# Designing a Binder for Ribosomal Protein bS6: A Helix, a Strand and Their Neighbours

The target is the small ribosomal subunit protein bS6 from an Opitutae bacterium, possibly one domain of it: MSKRNYKATMVLDPRGNEGGSDEFISQMSDVIRSVDGEVKKVENLGPQDFARKSSSNLSNGVYFQFDIEADPMLPSRLLEKLSLEKKLDRIVVERL

The binder is an 86-residue miniprotein, and it starts as: MTEEELEEVFDELADELAELAPNERLGALGQLLASVSPRSMARFMLKLAEKLEDDEDGEFAMMAKNADGRRVRVKKEGGEIEAVIN

Computed backbone of the complex, before any changes:
Amino acid sequence: MSKRNYKATMVLDPRGNEGGSDEFISQMSDVIRSVDGEVKKVENLGPQDFARKSSSNLSNGVYFQFDIEADPMLPSRLLEKLSLEKKLDRIVVERL
Amino acid sequence: MTEEELEEVFDELADELAELAPNERLGALGQLLASVSPRSMARFMLKLAEKLEDDEDGEFAMMAKNADGRRVRVKKEGGEIEAVIN
Repeated sequence: MSKRNYKATMVLDPRGNEGGSDEFISQMSDVIRSVDGEVKKVENLGPQDFARKSSSNLSNGVYFQFDIEADPMLPSRLLEKLSLEKKLDRIVVERL
Repeated sequence: MTEEELEEVFDELADELAELAPNERLGALGQLLASVSPRSMARFMLKLAEKLEDDEDGEFAMMAKNADGRRVRVKKEGGEIEAVIN
């Protein structure tokens, strides 16, 4: 199969990350590479206001986006590797 | 509310979220998840995944924490879609 392009959007719980954004990016890039993903681009979107307001207790997260080139199994393998990562609040991996 | 009415509500919400950019969608998902049970979360995330998936090579994955701190994963691999609550 040809390699695919994916976008992984990650939301970091700031309460659990004392090392800051650069450390999180480095850690996540290493995880992506460990499942044979090539990190093509990383963006730190910072805290994000949501498009729709709600009464959620978690008011903000720090958002990151990774552009990844990988085989089609990447989304499943990446989430398996991240399944116990406590500081990662949410992730979606979509094919571009 | 009946099961059928709930399914329709989830289907409409999933349509709305699928139209958002990924970062906006994850924000809206987090807010929804603060108010629903893990089972309802998995059900909704499955619907959302179905609306976001590509066809034959539909490699898609999504994970989020609910209000209890439990994680719900949805993944699609080889045409199969499944949800796991941890």

The binder sits on a target surface built largely from β-strands, above all the one running from Asp89 to Arg95. Valines and an isoleucine give this strand greasy patches, while Asp89, Arg90, Glu94 and Arg95 add charge. Two parts of the binder do most of the work. Its strand 1 pairs with that target strand through backbone hydrogen bonds, and its helix 2 lies across the same region. The structures and the effects of every mutation are computed, not measured in a laboratory.

Each design below changes the template, meaning the best design so far.

## Helix 2 and strand 1 over the target's Val92

True or false: Glu24 to Gln plus Met62 to Phe strengthens binding to the target? Glu24, on the binder's helix 2, touches nothing on the target, while Met62, on strand 1, rests against the target's Val92. True, by prediction: binding improves, and both mutations join the template. Gln24 still makes no contact and Phe62 stays on Val92, but the binder shifts, and its Leu33 gains a backbone hydrogen bond to target Arg90. The larger aromatic ring may cover Val92 better, though the pair was not tested separately.

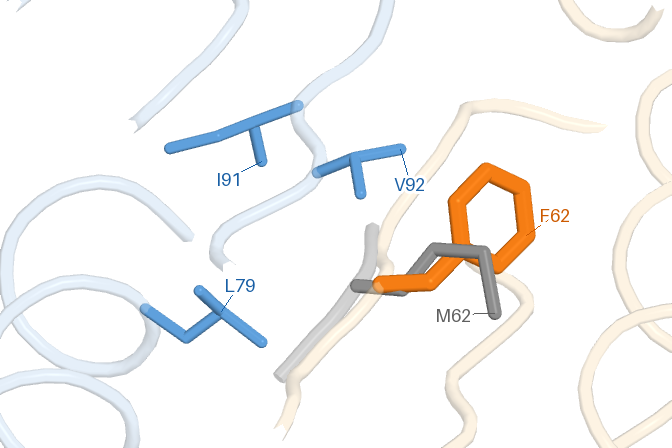
Met62 (gray) to Phe (orange) on the binder, beside the target's Leu79, Ile91 and Val92 (blue). In every panel, a dashed line is a polar contact in that particular model; the description keeps to bonds found in a majority of the models.

How would you rate Leu33 to Phe together with Ala67 to Leu? Binder Leu33 lies against the target's Arg90 and Val92, and its backbone bonds to Arg90; Ala67, in a loop, touches nothing. The rating is harmful, with a large predicted loss, so the template stays put. Phe33 keeps that bond and reaches Val11 and Tyr63 as well, yet the binder's Arg71 loses its hydrogen bonds to the backbones of Ser83 and Glu85. The added bulk may disturb the fit elsewhere, but the pair hides which mutation is responsible.

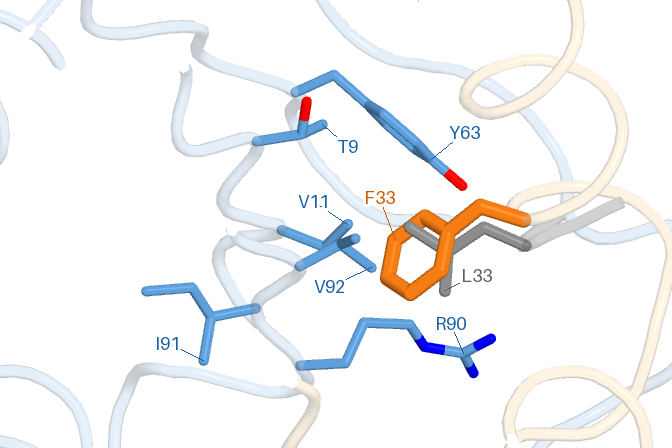
Leu33 to Phe on the binder, near the target's Val11, Tyr63, Arg90 and Val92.

## The binder's strand ends

Does Glu77 to Gln sacrifice binding strength? Glu77 sits on the binder's strand 2 and hydrogen-bonds to target Ser76. No, predicted strength improves, and Gln77 is carried forward. Its side chain now hydrogen-bonds to the backbone of target Pro72, and the binder's Glu59 newly touches Arg4. Gln is polar but uncharged, so a negative charge seems unnecessary here.

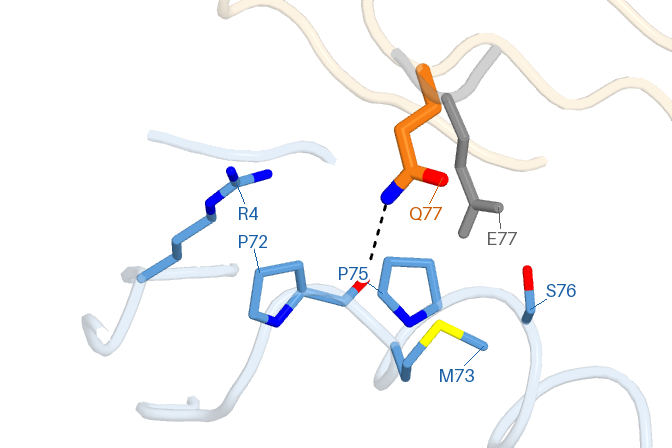
Glu77 to Gln on the binder, with the target's Pro72 and Ser76 among the residues drawn.

Assume Lys65 to Arg were introduced. Is binding to the target predicted to drop? Lys65, on strand 1, reaches the backbone of target Lys86 with its side chain, while its own backbone bonds to Ser55 and Asp89. No, it is predicted to stay level, and the template is kept unchanged. Arg65 retains only the backbone pairing with Asp89. Both side chains are positively charged, which may be why the swap costs so little.

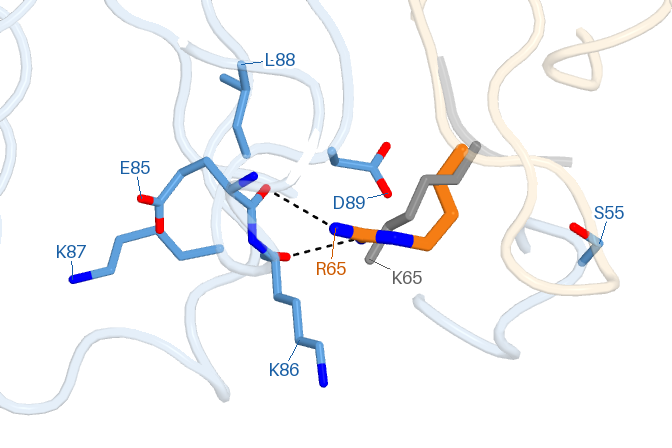
Lys65 to Arg on the binder, near the target's Ser55, Lys86 and Asp89.

## Position 60 and its surroundings

Relative to the template, is the variant with Pro38 to Val and Phe60 to Trp a tighter or a looser binder? Pro38, on the binder's helix 3, touches target Arg90; Phe60, on strand 1, lies against Glu94. Much looser, according to the model, and neither mutation is kept. Val38 loses its contact, Trp60 stays on Glu94, and the binder shifts. Trp's extra size may be hard to fit, but the loss at position 38 could matter just as much.

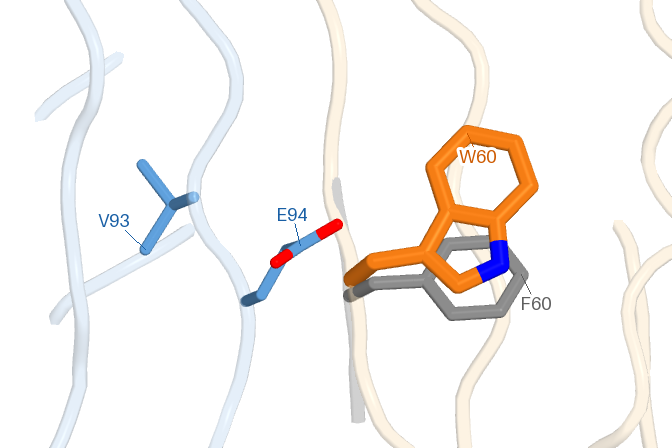
Phe60 to Trp on the binder, beside the target's Val93 and Glu94.

True or false: Leu29 to Val plus Glu59 to Asp strengthens binding? Leu29, on helix 2, grazes target Glu94. Glu59, on strand 1, forms salt bridges with Arg4 and Arg95 and hydrogen-bonds to Tyr6. False; binding is predicted to get much weaker, and the template stands. Val29 touches nothing, while Asp59 keeps Arg4 and Tyr6 but loses the salt bridge to Arg95. Asp carries the same charge on a shorter side chain, so reach may be the problem, though Val29 could share the blame.

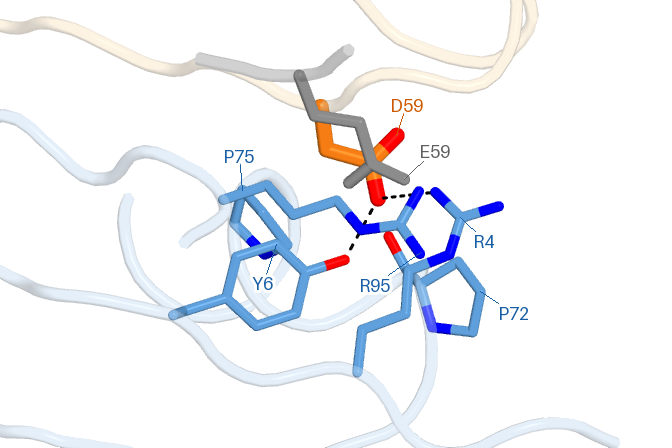
Glu59 to Asp on the binder, near the target's Arg4, Tyr6 and Arg95.

How would you rate Phe60 to Ala combined with Lys65 to Phe? In the template, Phe60 covers part of target Glu94, and Lys65 bonds to Ser55, Lys86 and Asp89. Harmful, by a wide predicted margin, so both are dropped. The model gives no reliable placement for the new side chains, so their contacts cannot be read. One mutation removes bulk and the other removes a positive charge; either could hurt.

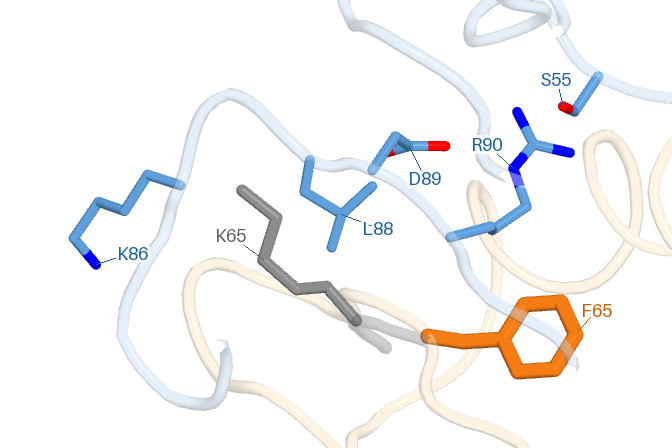
Lys65 to Phe on the binder, near the target's Ser55, Lys86 and Asp89.

Do Asn23 to Pro and Phe60 to Ile sacrifice binding strength? Asn23, on helix 2, only brushes target Leu96, and Phe60 still leans on Glu94. No, predicted strength improves, and the template takes on both mutations. Pro23 brushes Leu96 as before, and Ile60 keeps the contact with Glu94. These nearly unchanged contacts do not explain the gain, nor show which mutation brings it.

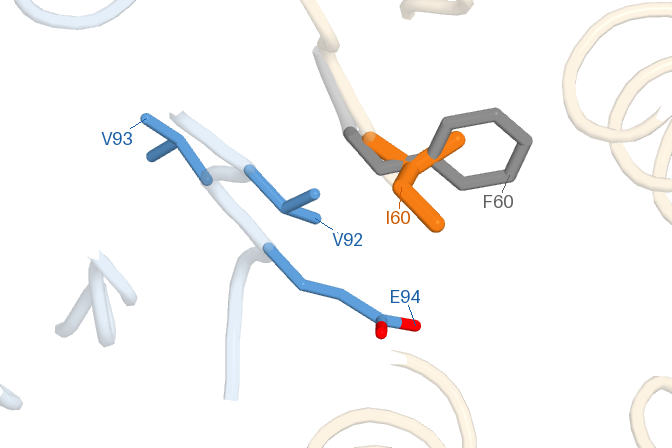
Phe60 to Ile on the binder, beside the target's Val92, Val93 and Glu94.

Assume Gln31 to Glu and Asp54 to Pro were introduced. Is binding predicted to drop? Gln31, on helix 2, makes slight contact with target Phe50, and Asp54, in a loop, makes none. Yes, a large drop is predicted, and the template does not change. Glu31 gains a hydrogen bond to the backbone of Arg52, but the binder shifts and Leu26 gives up Lys7. A new polar contact evidently does not make up for the rest, and Pro54 may contribute to the loss.

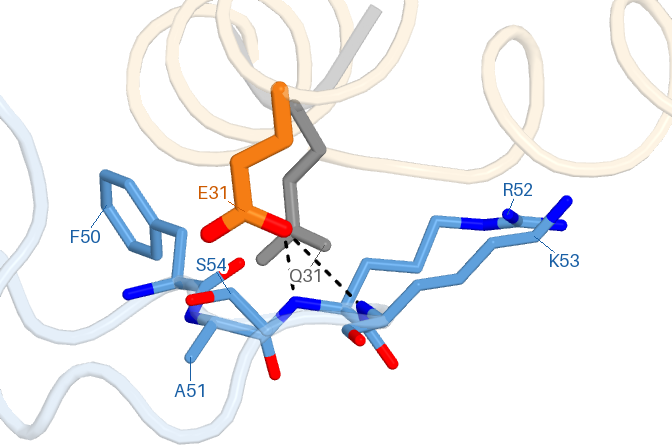
Gln31 to Glu, with the old binder laid onto the new pose, near the target's Phe50, Ala51 and Arg52.

Relative to the template, is the Ile60 to Leu variant a tighter or a looser binder? Ile60 rests on target Glu94. Much looser, the prediction says, so Ile60 stays. Leu60 touches Val92 as well as Glu94, but the binder shifts, and Pro22 lets go of Glu94 and Leu96. Ile and Leu are equally greasy and alike in size, so the shape of the side chain probably matters here.

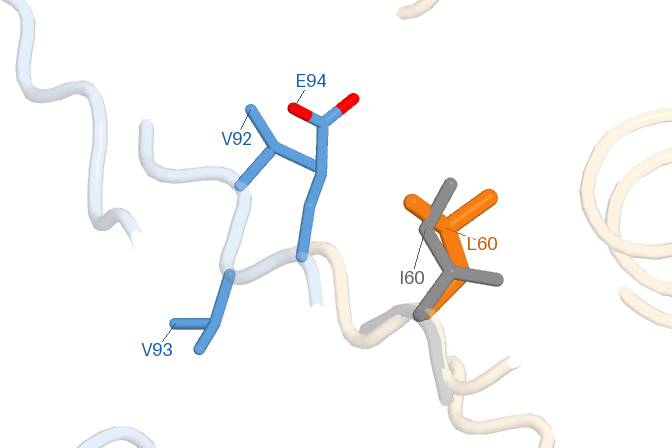
Ile60 to Leu on the binder, beside the target's Val92, Val93 and Glu94.

## The face of helix 2

True or false: Leu33 to Lys strengthens binding? Leu33 nestles against the target's Tyr63 and Val92, and its backbone bonds to Arg90. False; binding is predicted to weaken greatly, and the mutation is discarded. Lys33 forms a salt bridge with Asp89 but lies close to the like-charged Arg90, and the binder shifts. Swapping a greasy side chain for a charged one probably costs more than the salt bridge returns.

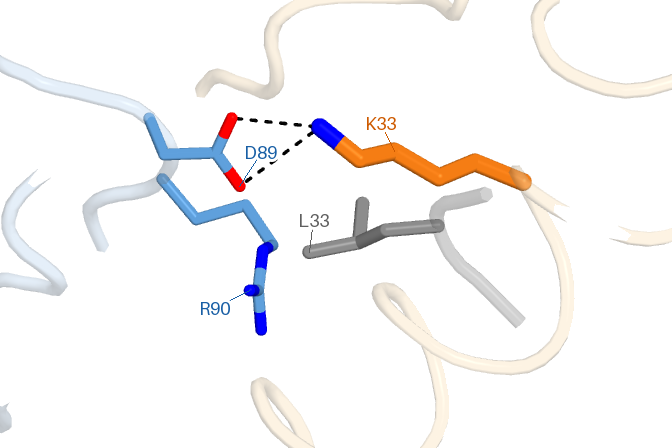
Leu33 to Lys, with the old binder laid onto the new pose, near the target's Asp89 and Arg90.

How would you rate Ala28 to Gly? Ala28, also on helix 2, touches nothing on the target. Harmful, and strongly so by prediction; the template keeps its alanine. Gly28 makes no contact either, but the binder shifts and Arg25 loses its salt bridge with target Glu94. Glycine, lacking a side chain, tends to loosen helices, which may be what upsets the neighbours.

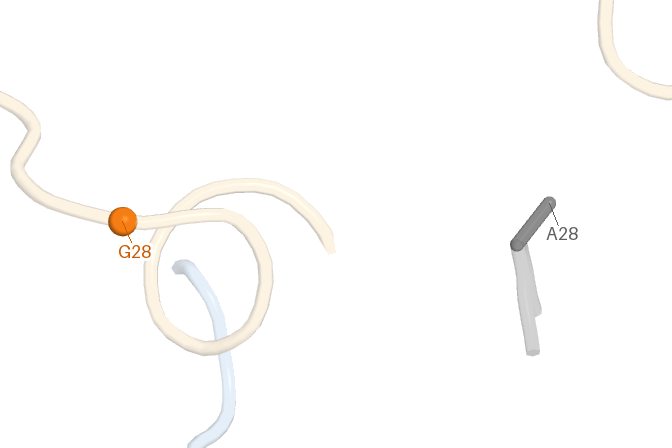
Ala28 to Gly, with the old binder laid onto the new pose; no target residue is close enough to be drawn.

Does adding Met1 to Pro alongside Ala28 to Gly sacrifice binding strength? Neither Met1, in a loop at the chain's start, nor Ala28 meets the target. Yes, a great deal of predicted strength is sacrificed, and the template is left alone. Pro1 now grazes Glu94, and the binder's Asp57 gains a salt bridge with Arg95, but Arg25 again loses its own with Glu94. That repeated loss fits a problem with Gly28, although Pro1 is not tested alone.

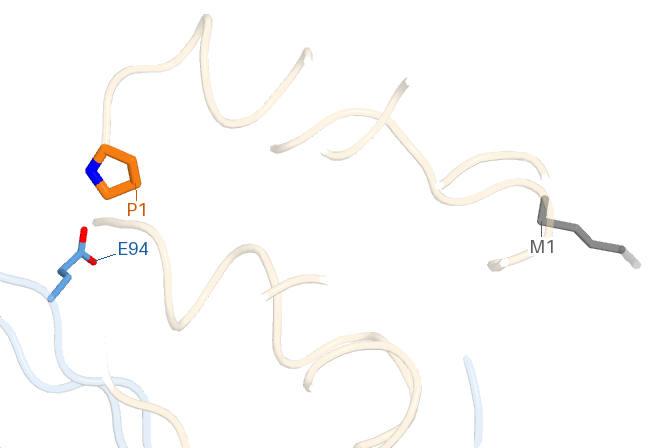
Met1 to Pro, with the old binder laid onto the new pose, near the target's Glu94.

Assume Gln31 to Glu and Leu33 to Lys were introduced together. Is binding predicted to drop? Gln31 has its light touch on target Phe50, and Leu33 its place against Tyr63 and Val92. Yes, and steeply, so the template holds. Glu31 moves onto Ala51 and Lys53, Lys33 again pairs with Asp89 beside Arg90, and Arg25 loses its salt bridge. The exposed greasy patch is again a likely cause, since Lys33 is also predicted to do badly alone.

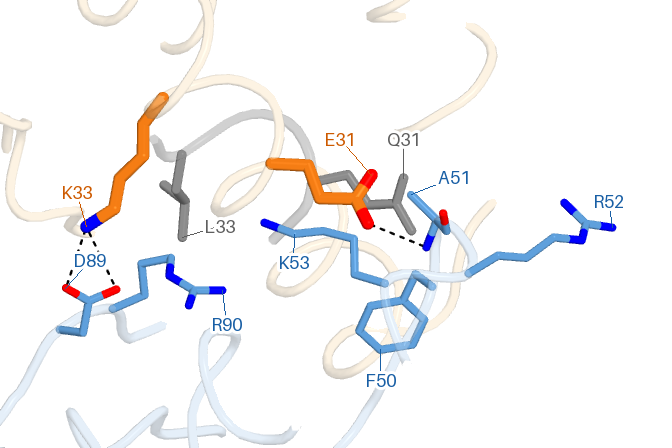
Gln31 to Glu and Leu33 to Lys, with the old binder laid onto the new pose, near the target's Ala51, Lys53, Asp89 and Arg90.

## The middle of strand 1

Relative to the template, is the Ala64 to Val variant a tighter or a looser binder? Ala64 lies against target Arg90. It is predicted to be much looser, and Ala64 remains. Val64 still meets Arg90, but the binder shifts and Leu33 loses Tyr63. Valine is larger, so crowding is a plausible reason.

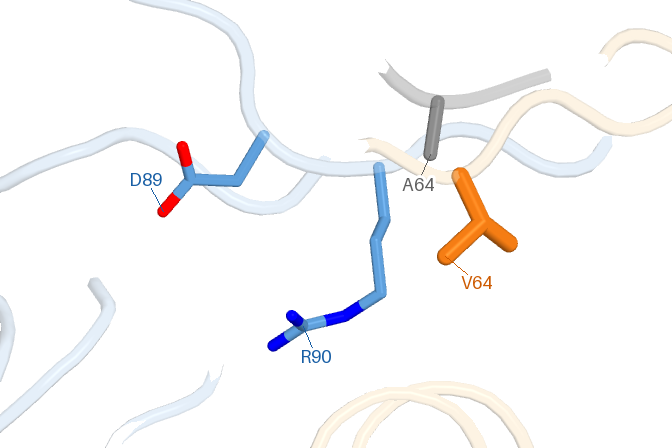
Ala64 to Val on the binder, beside the target's Asp89 and Arg90.

True or false: Phe62 to Met plus Lys65 to Arg strengthens binding? Phe62 covers target Val92, and Lys65 lightly touches Lys86 and Asp89. False; the model expects far weaker binding, and both are rejected. Met62 remains on Val92 and Arg65 even gains a salt bridge with Asp89, yet the binder shifts. Since Lys65 to Arg was level in an earlier template, losing the aromatic ring is the likelier culprit, but not a proven one.

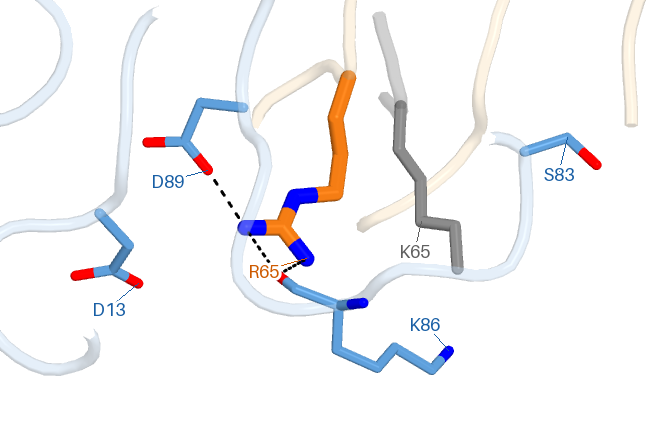
Lys65 to Arg on the binder, near the target's Asp13, Ser83, Lys86 and Asp89.

How would you rate Leu33 to Gln with Met63 to Trp? Leu33 holds its greasy spot on Tyr63 and Val92, and Met63, on strand 1, fills a pocket of Leu79, Leu82, Ser83 and Ile91. Harmful, again by a large predicted margin, so the template survives intact. Gln33 touches nothing, while Trp63 gains Leu88 and Arg90 but loses Leu82. A polar residue at 33 and a bulky one at 63 are both plausible causes.

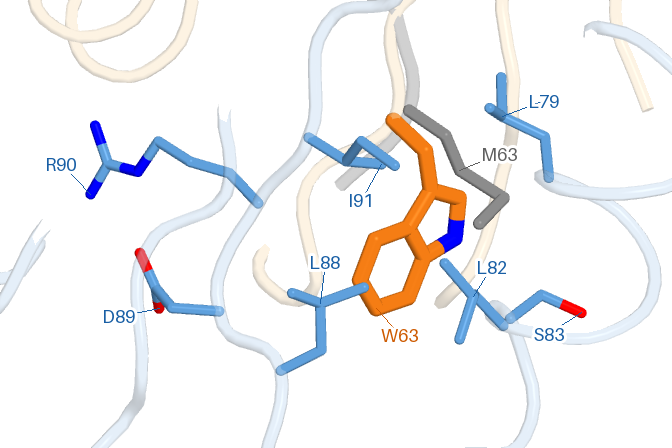
Met63 to Trp on the binder, among the target's Leu79, Leu82, Ser83, Leu88 and Ile91.

## The whole interface

The best design carries Asn23 to Pro, Glu24 to Gln, Phe60 to Ile, Met62 to Phe and Glu77 to Gln, and is predicted to bind far better than the start: MTEEELEEVFDELADELAELAPPQRLGALGQLLASVSPRSMARFMLKLAEKLEDDEDGEIAFMAKNADGRRVRVKKQGGEIEAVIN

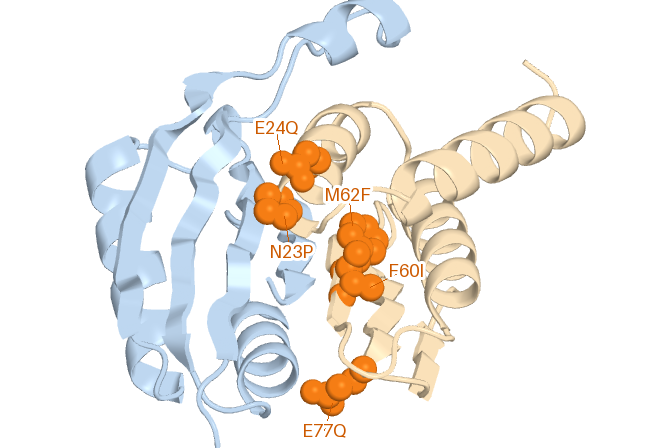
The whole final complex, target pale blue and binder pale orange, with the side chains that differ from the start as orange spheres.

## What this target wants from a binder

The predictions favor a binder strand paired with the target's 89–95 strand and a helix held firmly beside it. On the helix, position 33 wants leucine: lysine fails alone, and phenylalanine and glutamine fail in pairs. Position 28 favors alanine over glycine despite touching nothing. Arg25 pairs with Glu94 in the best design, though it was never mutated.

On the strand, position 60 favors isoleucine over leucine, and its gain over phenylalanine came in a pair. Position 62 seems to prefer phenylalanine to methionine, again only from pairs. Position 64 wants small alanine, and 65 accepts lysine or arginine. At 59, glutamate's reach to Arg4 and Arg95 looks worth keeping, as does methionine in the pocket at 63, though both rest on paired tests. At 77, neutral glutamine beats glutamate.

What to avoid is polarity or charge at 33, extra bulk at 64, and judging a mutation by its own new contacts. Several designs gain a salt bridge or hydrogen bond and are still predicted to bind much worse, often as Pro22, Arg25 or Leu26 loses its place.